Q: The target is a probable chorismate pyruvate-lyase from Pseudomonadota.

Target sequence: MKRSKWRTRFAGAYCDPILRSWLTEPDSLTARCQRASSAFRVRLLRYGKGQALADEAVEGKAGRHSAWVREVVLECDGVPVIFAHTTLSTARRGRMTRWMAGLGSRSLGSLLFAYPGFKRGGIEFLRLDRCHPLYRRAAALGAGRKSLWARRSLHRLGGQQVLVTEVFLPAITLLK

Starting minibinder sequence: SQEEKIERLERELFEAFDELIALYDAWKALGGNDPKAEKKYMKQVKKADKIFAKLEKEYDKME

Computed backbone of the complex, before any changes:
């Protein structure tokens, strides 16, 4: 299976209502996590050169091409609830990549909503199968063998594109 | 030096972004209807825009 079929409309009729509410959250997931927990943390898992995933298209390049990859986990009261995988274009290394290296454990998601310089594209949804690379990464964070949902959106800042994918971990249904 | 200027602008940008997020969150917590909170947020947006524009100019000189 070469390419996963991301959809622009969420059609998970049998999805847990709490999970559906998170998947369709119109504002910052970081802000919602903060409201839903007593202690919130963004933990940086990695940032560096890598490859775009086979089902990603950034700057008109589709498939596995060279990219910058940033991964974080959002933790509510010590429990992982969202795994975020960010793919950045390499077209303008000195602009986006340089200052992005200083981001550290800051929430990119919060910035994407707070700063109007970022232009947000449409949201797409996917139910991850067990063969998807993001499923495998999320399983390492305690997801087990459960079905996982993801959403993604393409953002633009200054001519550089940032593709943000959020995988919702099972513990998300314990939040409001 | 140019590198020192870029590093300073990058630090200033992150500081401006941190405050921007706080002001955005405070504005939204008031329902997005408070004119005073909105003005504070919009002023910080303009500050971030200015720093980012200066940084983009320095990056362009590197090319």
């Amino acid at each position: 299976m070469k390419r996963s079929k991301w959809r622009t409309r969420f059609a998970g009729a049998y999805c847990d209502p709490i999970l559906r509410s998170w998947l369709t959250e119109p504002d910052s997931l970081t802000a919602r996590c903060q409201r839903a927990s007593s202690a919130f943390r963004v933990r940086l898992l990695r940032y560096g050169k890598g490859q775009a995933l086979a089902d990603e298209a950034v700057e008109g390049k589709a498939g596995r091409h060279s990219a910058w990859v940033r991964e974080v986990v959002l933790e509510c009261d010590g429990v992982p609830v969202i795994f975020a995988h960010t793919t950045l274009s390499t077209a303008r290394r000195g602009r986006m990549t340089r200052w992005m290296a200083g981001l550290g454990s800051r929430s990119l998601g919060s910035l994407l909503f707070a700063y109007p310089g970022f232009k947000r594209g449409g949201i797409e949804f996917l139910r991850l199968d067990r063969c998807h690379p993001l499923y495998r990464r999320a399983a390492a964070l305690g997801a087990g063998r459960k079905s996982l949902w993801a959403r993604r959106s393409l953002h633009r800042l200054g001519g550089q594109q940032v593709l943000v994918t959020e995988v919702f971990l099972p513990a998300i249904t314990l939040l409001k | 030096s140019q590198e020192e200027k870029i590093e300073r602008l990058e630090r200033e940008l992150f500081e401006a972004f941190d405050e921007l997020i706080a002001l955005y969150d405070a504005w939204k917590a008031l329902g997005g209807n408070d004119p005073k909170a909105e003005k504070k947020y919009m002023k910080q947006v303009k500050k971030a825009d200015k720093i980012f524009a200066k940084l983009e100019k320095e990056y362009d000189k590197m090319e």

A: All structures and binding effects discussed here are computed predictions, not laboratory measurements.

Q: Is binding preserved when the binder carries Y24E and D25S?

A: No, predicted binding is reduced. On the binder's first helix, Y24 lies against target F113 and A114, whereas glutamate reaches only A114. Serine at 25 gives up a glancing contact with target Q34. Losing the aromatic ring is the likelier cause, though this pair alone can't establish that. The starting sequence remains the working design.

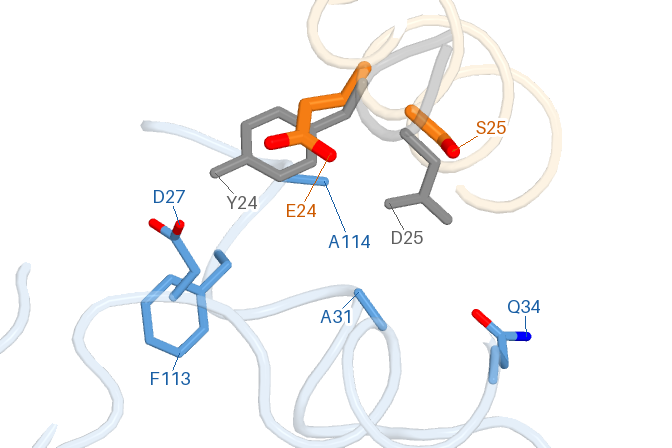
Y24E and D25S near target D27, Q34, F113 and A114, with old side chains gray, new ones orange and target residues blue. In every panel, a dashed line is a polar contact in that particular model; some don't hold up in repeat predictions, and the text doesn't count them.

Q: Does E10D with D25F reduce binding?

A: No, binding holds in the prediction. The shorter aspartate at 10 keeps the salt bridge to target R98 but no longer packs against it. Phenylalanine at 25 meets target A31 and S110, while binder D18 loses its packing with target R106. Gains and losses may cancel, and neither replacement is kept.

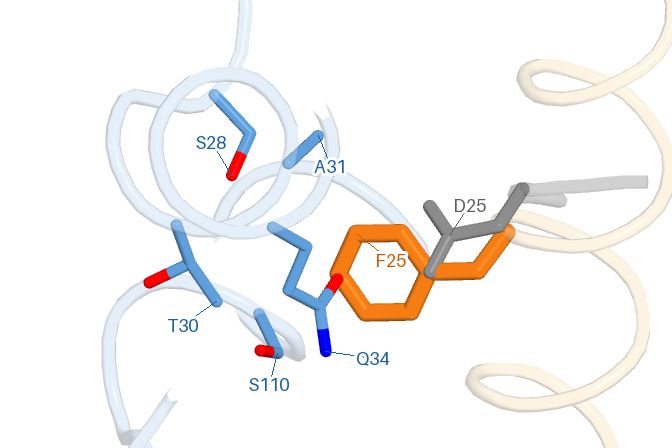
D25F with target A31, Q34 and S110.

Q: I'm deciding whether to order the D49M variant. Does it bind better or worse than the working design?

A: Neither, it's predicted to be about the same. D49, on the binder's second helix, touches target Y115 and hydrogen-bonds to it. Methionine loses that bond but rests against both Y115 and P116, and binder F52 picks up target W99. Extra nonpolar contact plausibly offsets the missing bond. The aspartate stays.

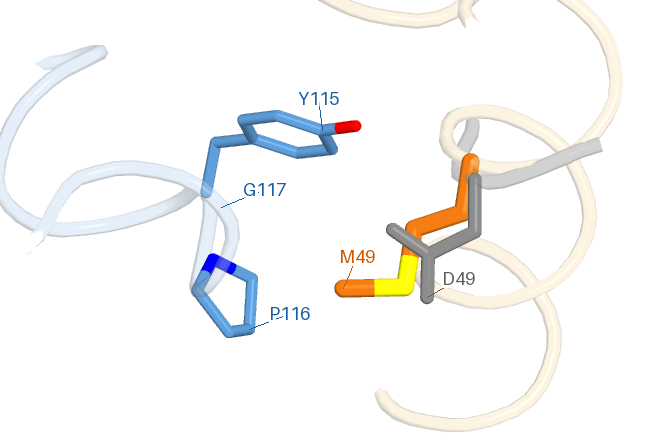
D49M beside target Y115, P116 and G117.

Q: Does the Y59L variant bind less or more avidly than the working design?

A: About equally avidly, as modelled. Late in the second helix, binder Y59 lies along target R95 and R98, and leucine retains only R95. The R98 contact seems dispensable in this setting, but the replacement isn't adopted.

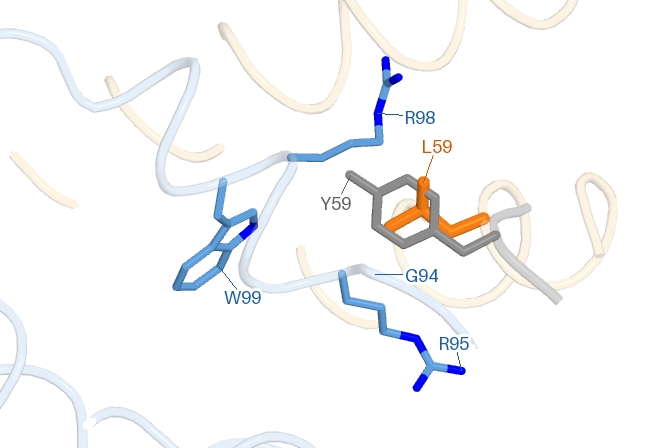
Y59L with target R95, R98 and W99.

Q: What's the predicted effect of V45R on binding?

A: Neutral. Valine and arginine at this second-helix position both contact target P116, perhaps because arginine's hydrocarbon stem can stand in for a small nonpolar side chain. Binder L13 also gains contact with target W99, without evident benefit. The working design keeps valine.

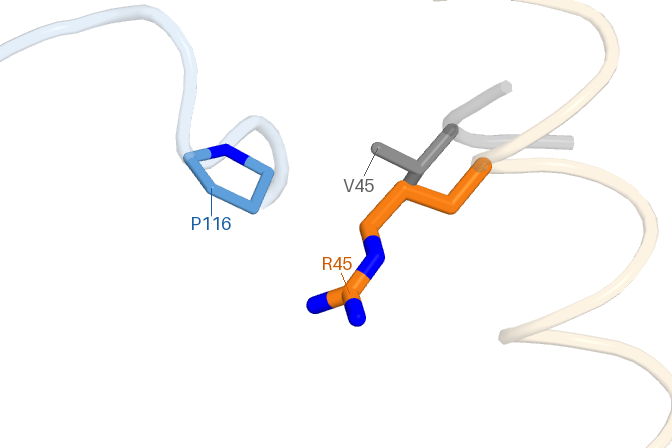
V45R next to target P116.

Q: Is D49I with Y59I likely to harm binding?

A: Yes, it's predicted to be harmful. Isoleucine at 49 still touches target Y115 but cannot hydrogen-bond through its side chain, and isoleucine at 59 keeps target R95 while losing R98. Similar losses are tolerated separately in D49M and Y59L, so they may add up here, or the beta-branched isoleucine may fit less well. Both replacements are dropped.

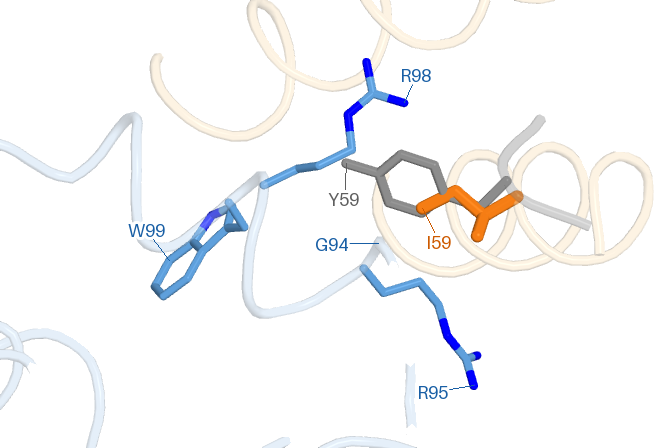
Y59I with target R95, R98 and W99.

Q: Is binding preserved in the variant with I21H and D49V?

A: No, it's predicted to be greatly reduced. In the working design, I21 on the first helix sits against target S110 and L111, and D49 bonds to target Y115. The variant can't be placed reliably on the target, so its contacts are unknown. A polar histidine may suit the L111 surface poorly, but valine could share the blame. Neither is kept.

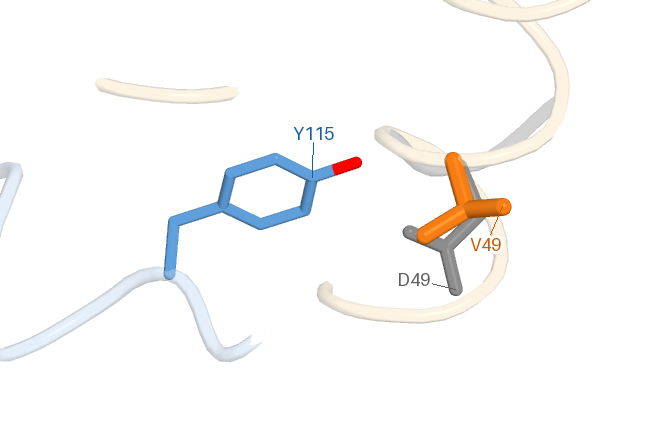
D49V near target Y115, with the variant overlaid on the working design's pose.

Q: Does E10Q reduce binding?

A: No, modelled binding holds. Binder E10 lies against target R98 and pairs with its charge, whereas neutral glutamine only grazes R98 and W99. Binder L13 meanwhile gains contact with target W99. The salt bridge appears nonessential, though the working design keeps E10.

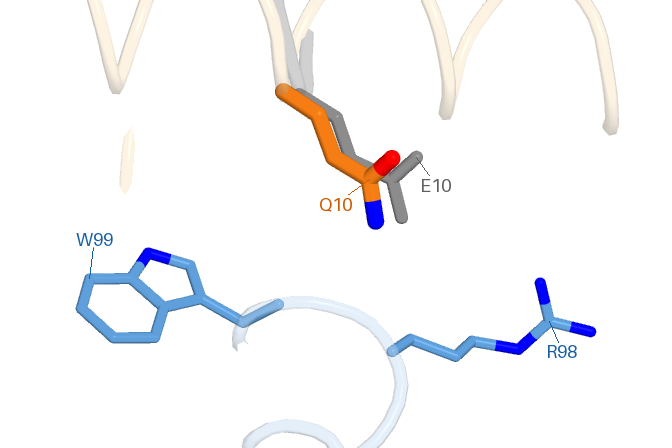
E10Q beside target R98 and W99.

Q: If I order the Y24N variant, should I expect better or worse binding than the working design?

A: Worse; predicted binding drops. Like glutamate earlier, asparagine keeps target A114 and loses F113. This time the replacement stands alone, which supports the idea that a large ring is needed to span both residues. Tyrosine stays.

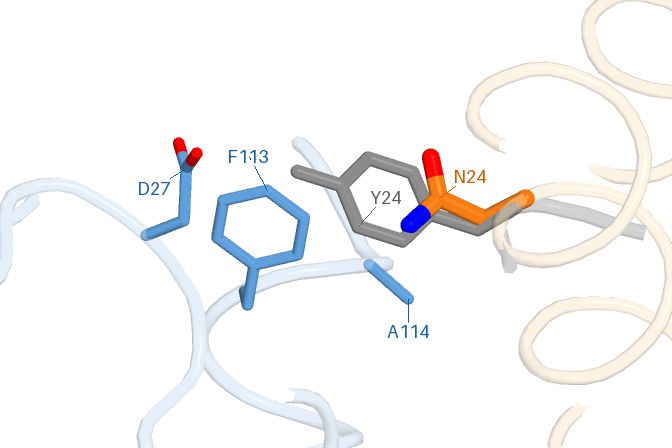
Y24N with target D27, F113 and A114.

Q: Does the F52Y variant bind less or more avidly?

A: More avidly, by prediction. On the second helix, binder F52 rests on target L157, and tyrosine keeps that contact while also reaching target W99. No hydrogen bond appears for the added hydroxyl, so the gain may come from how the ring sits, although a W99 contact also arises in D49M without a net gain. F52Y joins the working design.

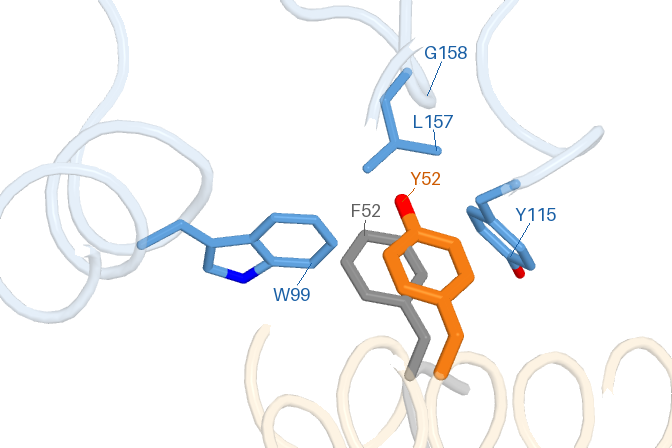
F52Y among target W99, Y115, L157 and G158.

Q: What's the expected effect of E63Y?

A: Neutral. In the working design, the binder's last residue, E63, forms a salt bridge with target R95. Tyrosine instead leans on target R93. Trading one contact for another at a presumably flexible chain end seems to matter little, and glutamate is retained.

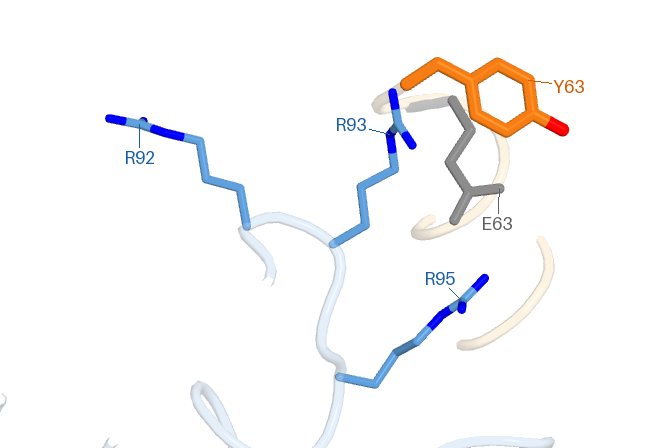
E63Y near target R92, R93 and R95.

Q: With F52Y in place, is Y59L likely to be harmful?

A: Yes, the prediction is for weaker binding. Both tyrosine and leucine touch target R95 and R98 here, so the contacts don't explain the drop. The same replacement is neutral in the starting sequence, a warning that tolerance can depend on the rest of the binder. Y59 stays.

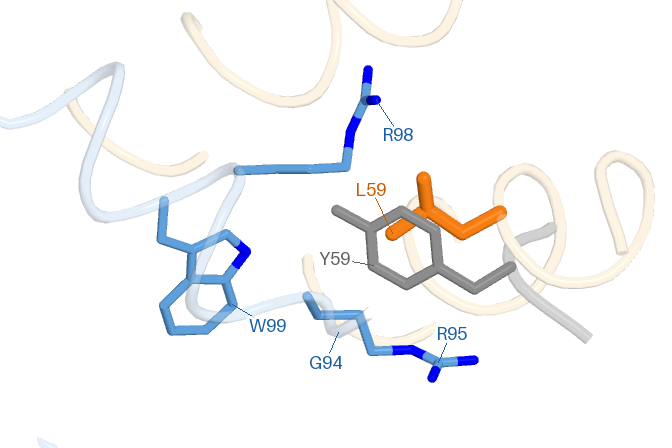
Y59L alongside target G94, R95, R98 and W99.

Q: Is binding preserved with F17L and E56Y?

A: No, computed binding falls sharply. F17, midway along the binder's first helix, contacts target W99, L111 and Y115, and leucine falls short of Y115. On the second helix, tyrosine at 56 trades a salt bridge with target R95 for simple packing. Binder E10 also stops packing against target R98. Either the smaller hydrophobe or the lost charge pair could be responsible, and both replacements are discarded.

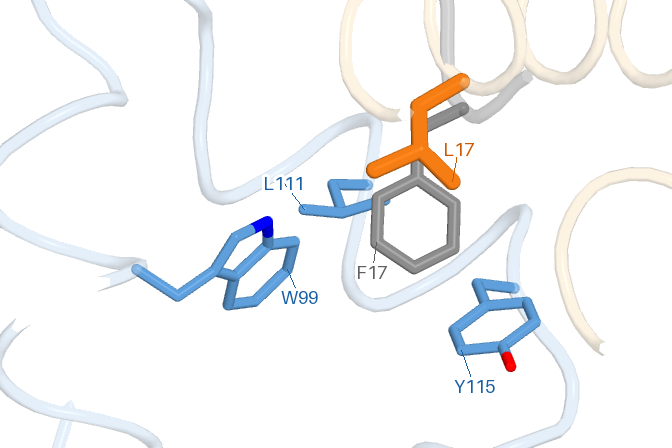
F17L with target W99, L111 and Y115.

Q: Does K28R reduce binding?

A: No, it increases predicted binding. Near the end of the first helix, binder K28 only brushes target D27, while arginine forms a salt bridge with it. The charge is unchanged, so the benefit probably reflects arginine's reach and its broad guanidinium group, which pairs well with a carboxylate. K28R is carried forward with F52Y.

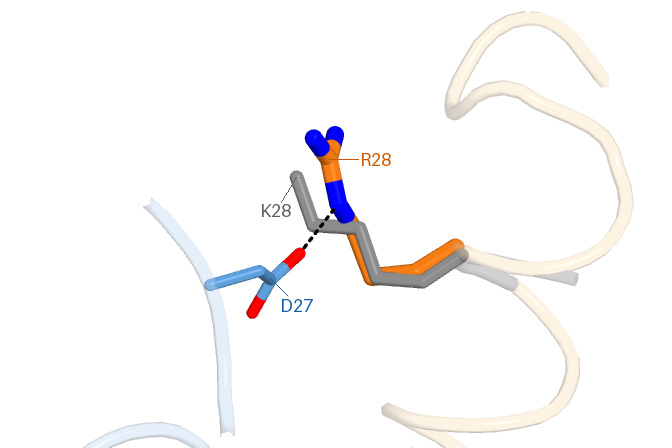
K28R next to target D27.

Q: I'm considering the variant with F14L and M62L. Does it bind better or worse than the working design?

A: Better; predicted binding improves. On the first helix, binder F14 touches target W99, G102, L103 and R106, while leucine keeps only G102. On the second, M62 has no consistent partner, and leucine just skims target R93. Hydrogen bonds from binder Y24 to target D27 and from binder Y59 to target W99 also disappear. These contacts don't account for the gain, and neither replacement can be credited alone. Both enter the working design.

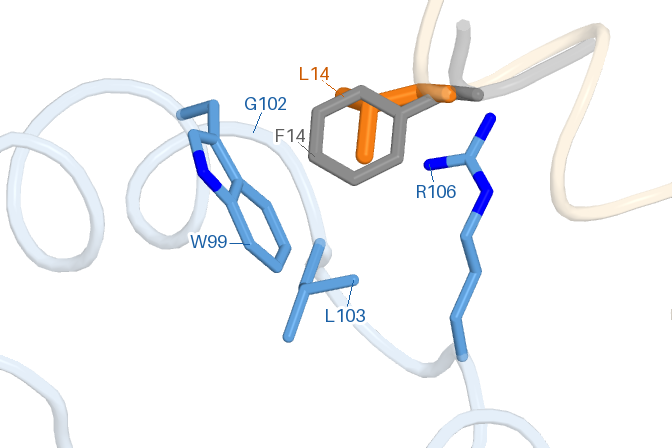
F14L with target W99, G102, L103 and R106.

Q: Does the variant with V45Y and Y52V bind less or more avidly?

A: Less avidly, as modelled. Tyrosine at 45 adds target Y115 to the existing P116 contact. Valine at 52, however, leaves target L157 for Y115, and binder A48 loses its own contact with Y115. Giving up the ring against L157 may be the cost, or the bulkier residue at 45 may disturb the fit. Neither is adopted.

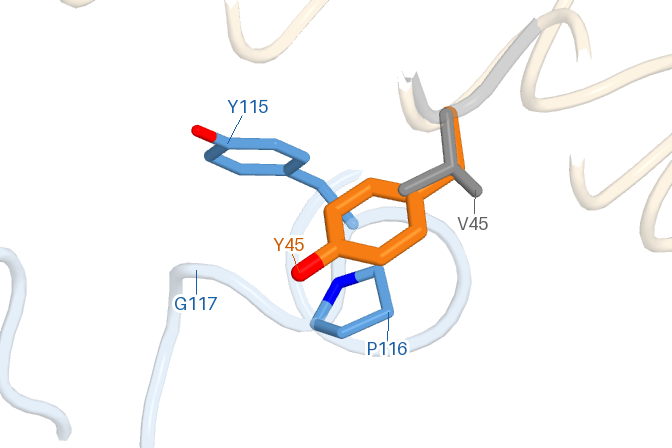
V45Y beside target Y115, P116 and G117.

Q: Briefly, what's the predicted effect of F17R with L20F?

A: Strongly negative, and the binder shifts on the target. Arginine at 17 keeps target W99 but leaves L111 and Y115, instead touching L103 and hydrogen-bonding to the backbone of W99 and A101. Its charge ends up near the like charge of target R106. Phenylalanine at 20 adds target W99 and L111 to leucine's partners, A114 and Y115.

Binder L13 gains target R98, and binder Y24 and D25 gain target S110, but binder L14, I21 and A48 lose target G102, S110 and Y115, respectively. A charge on the hydrophobic face plausibly drives the rearrangement, though its effect isn't isolated. The working design is unchanged.

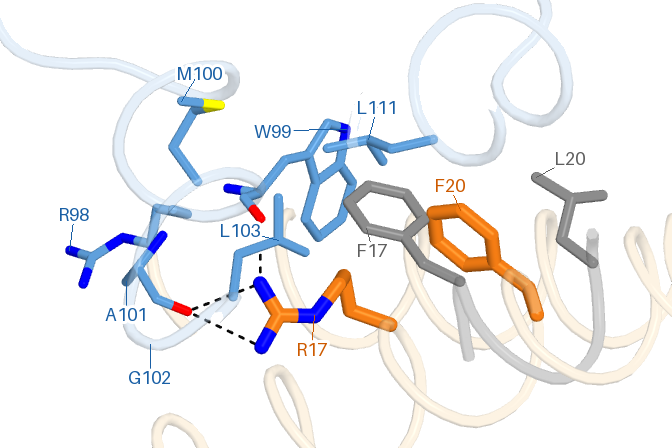
F17R and L20F with target W99, A101, L103 and L111.

Q: Is L20K likely to be harmful to binding?

A: Yes, it's predicted to be very harmful. Binder L20, on the first helix, nestles against target A114 and Y115. With lysine there, no trustworthy bound arrangement emerges, so new contacts can't be described. The likely problem is burying a charge against a nonpolar surface. Leucine stays.

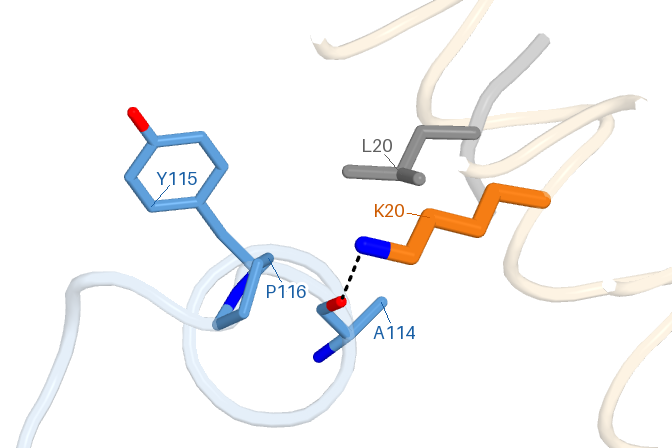
L20K near target A114, Y115 and P116.

Q: Which design is best overall?

A: The one carrying F14L, K28R, F52Y and M62L. It is predicted to bind far better than the start, with a confidently modelled interface.

Final sequence: SQEEKIERLERELLEAFDELIALYDAWRALGGNDPKAEKKYMKQVKKADKIYAKLEKEYDKLE

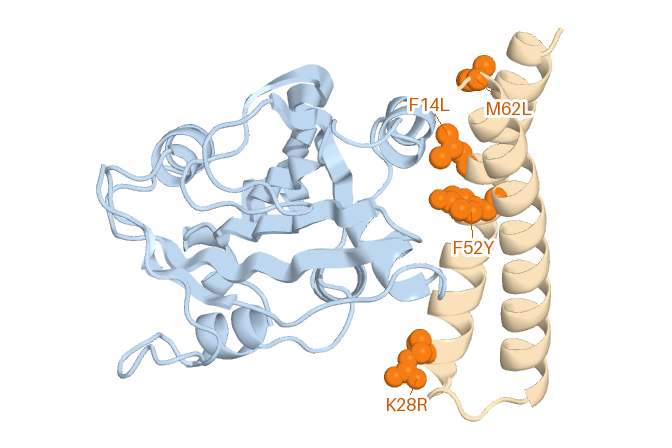
The whole final complex, with the target pale blue, the binder pale orange, and F14L, K28R, F52Y and M62L as orange spheres.

Q: What does this target want from a binder?

A: The predictions favor a nonpolar face covering target W99, L111 and F113 through P116. The binder's first helix supplies an aromatic F17, aliphatic L20 and I21, and a Y24 ring that reaches target F113. The second adds V45, A48 and D49 around target Y115 and P116, plus a hydrogen bond from Y41 to the target's A114 backbone. Tyrosine is favored at 52, against target L157, and with it tyrosine at 59, against target R95 and R98. Leucines at 14 and 62 are favored as a pair.

Around that face, acidic binder residues D18, E56 and D60 pair with target arginines, and arginine is preferred to lysine at 28. The salt bridge from binder R28 to target D27 and the contact from binder Y52 to target W99 aren't among the final design's steady contacts, so those explanations remain tentative.

Binder positions 10, 45, 49 and 63 each tolerate a single replacement. The predictions argue against lysine at 20 and small polar residues at 24. Less directly, because the evidence comes from paired replacements, they also disfavor histidine at 21 and removing the aromatic ring at 17 or 52.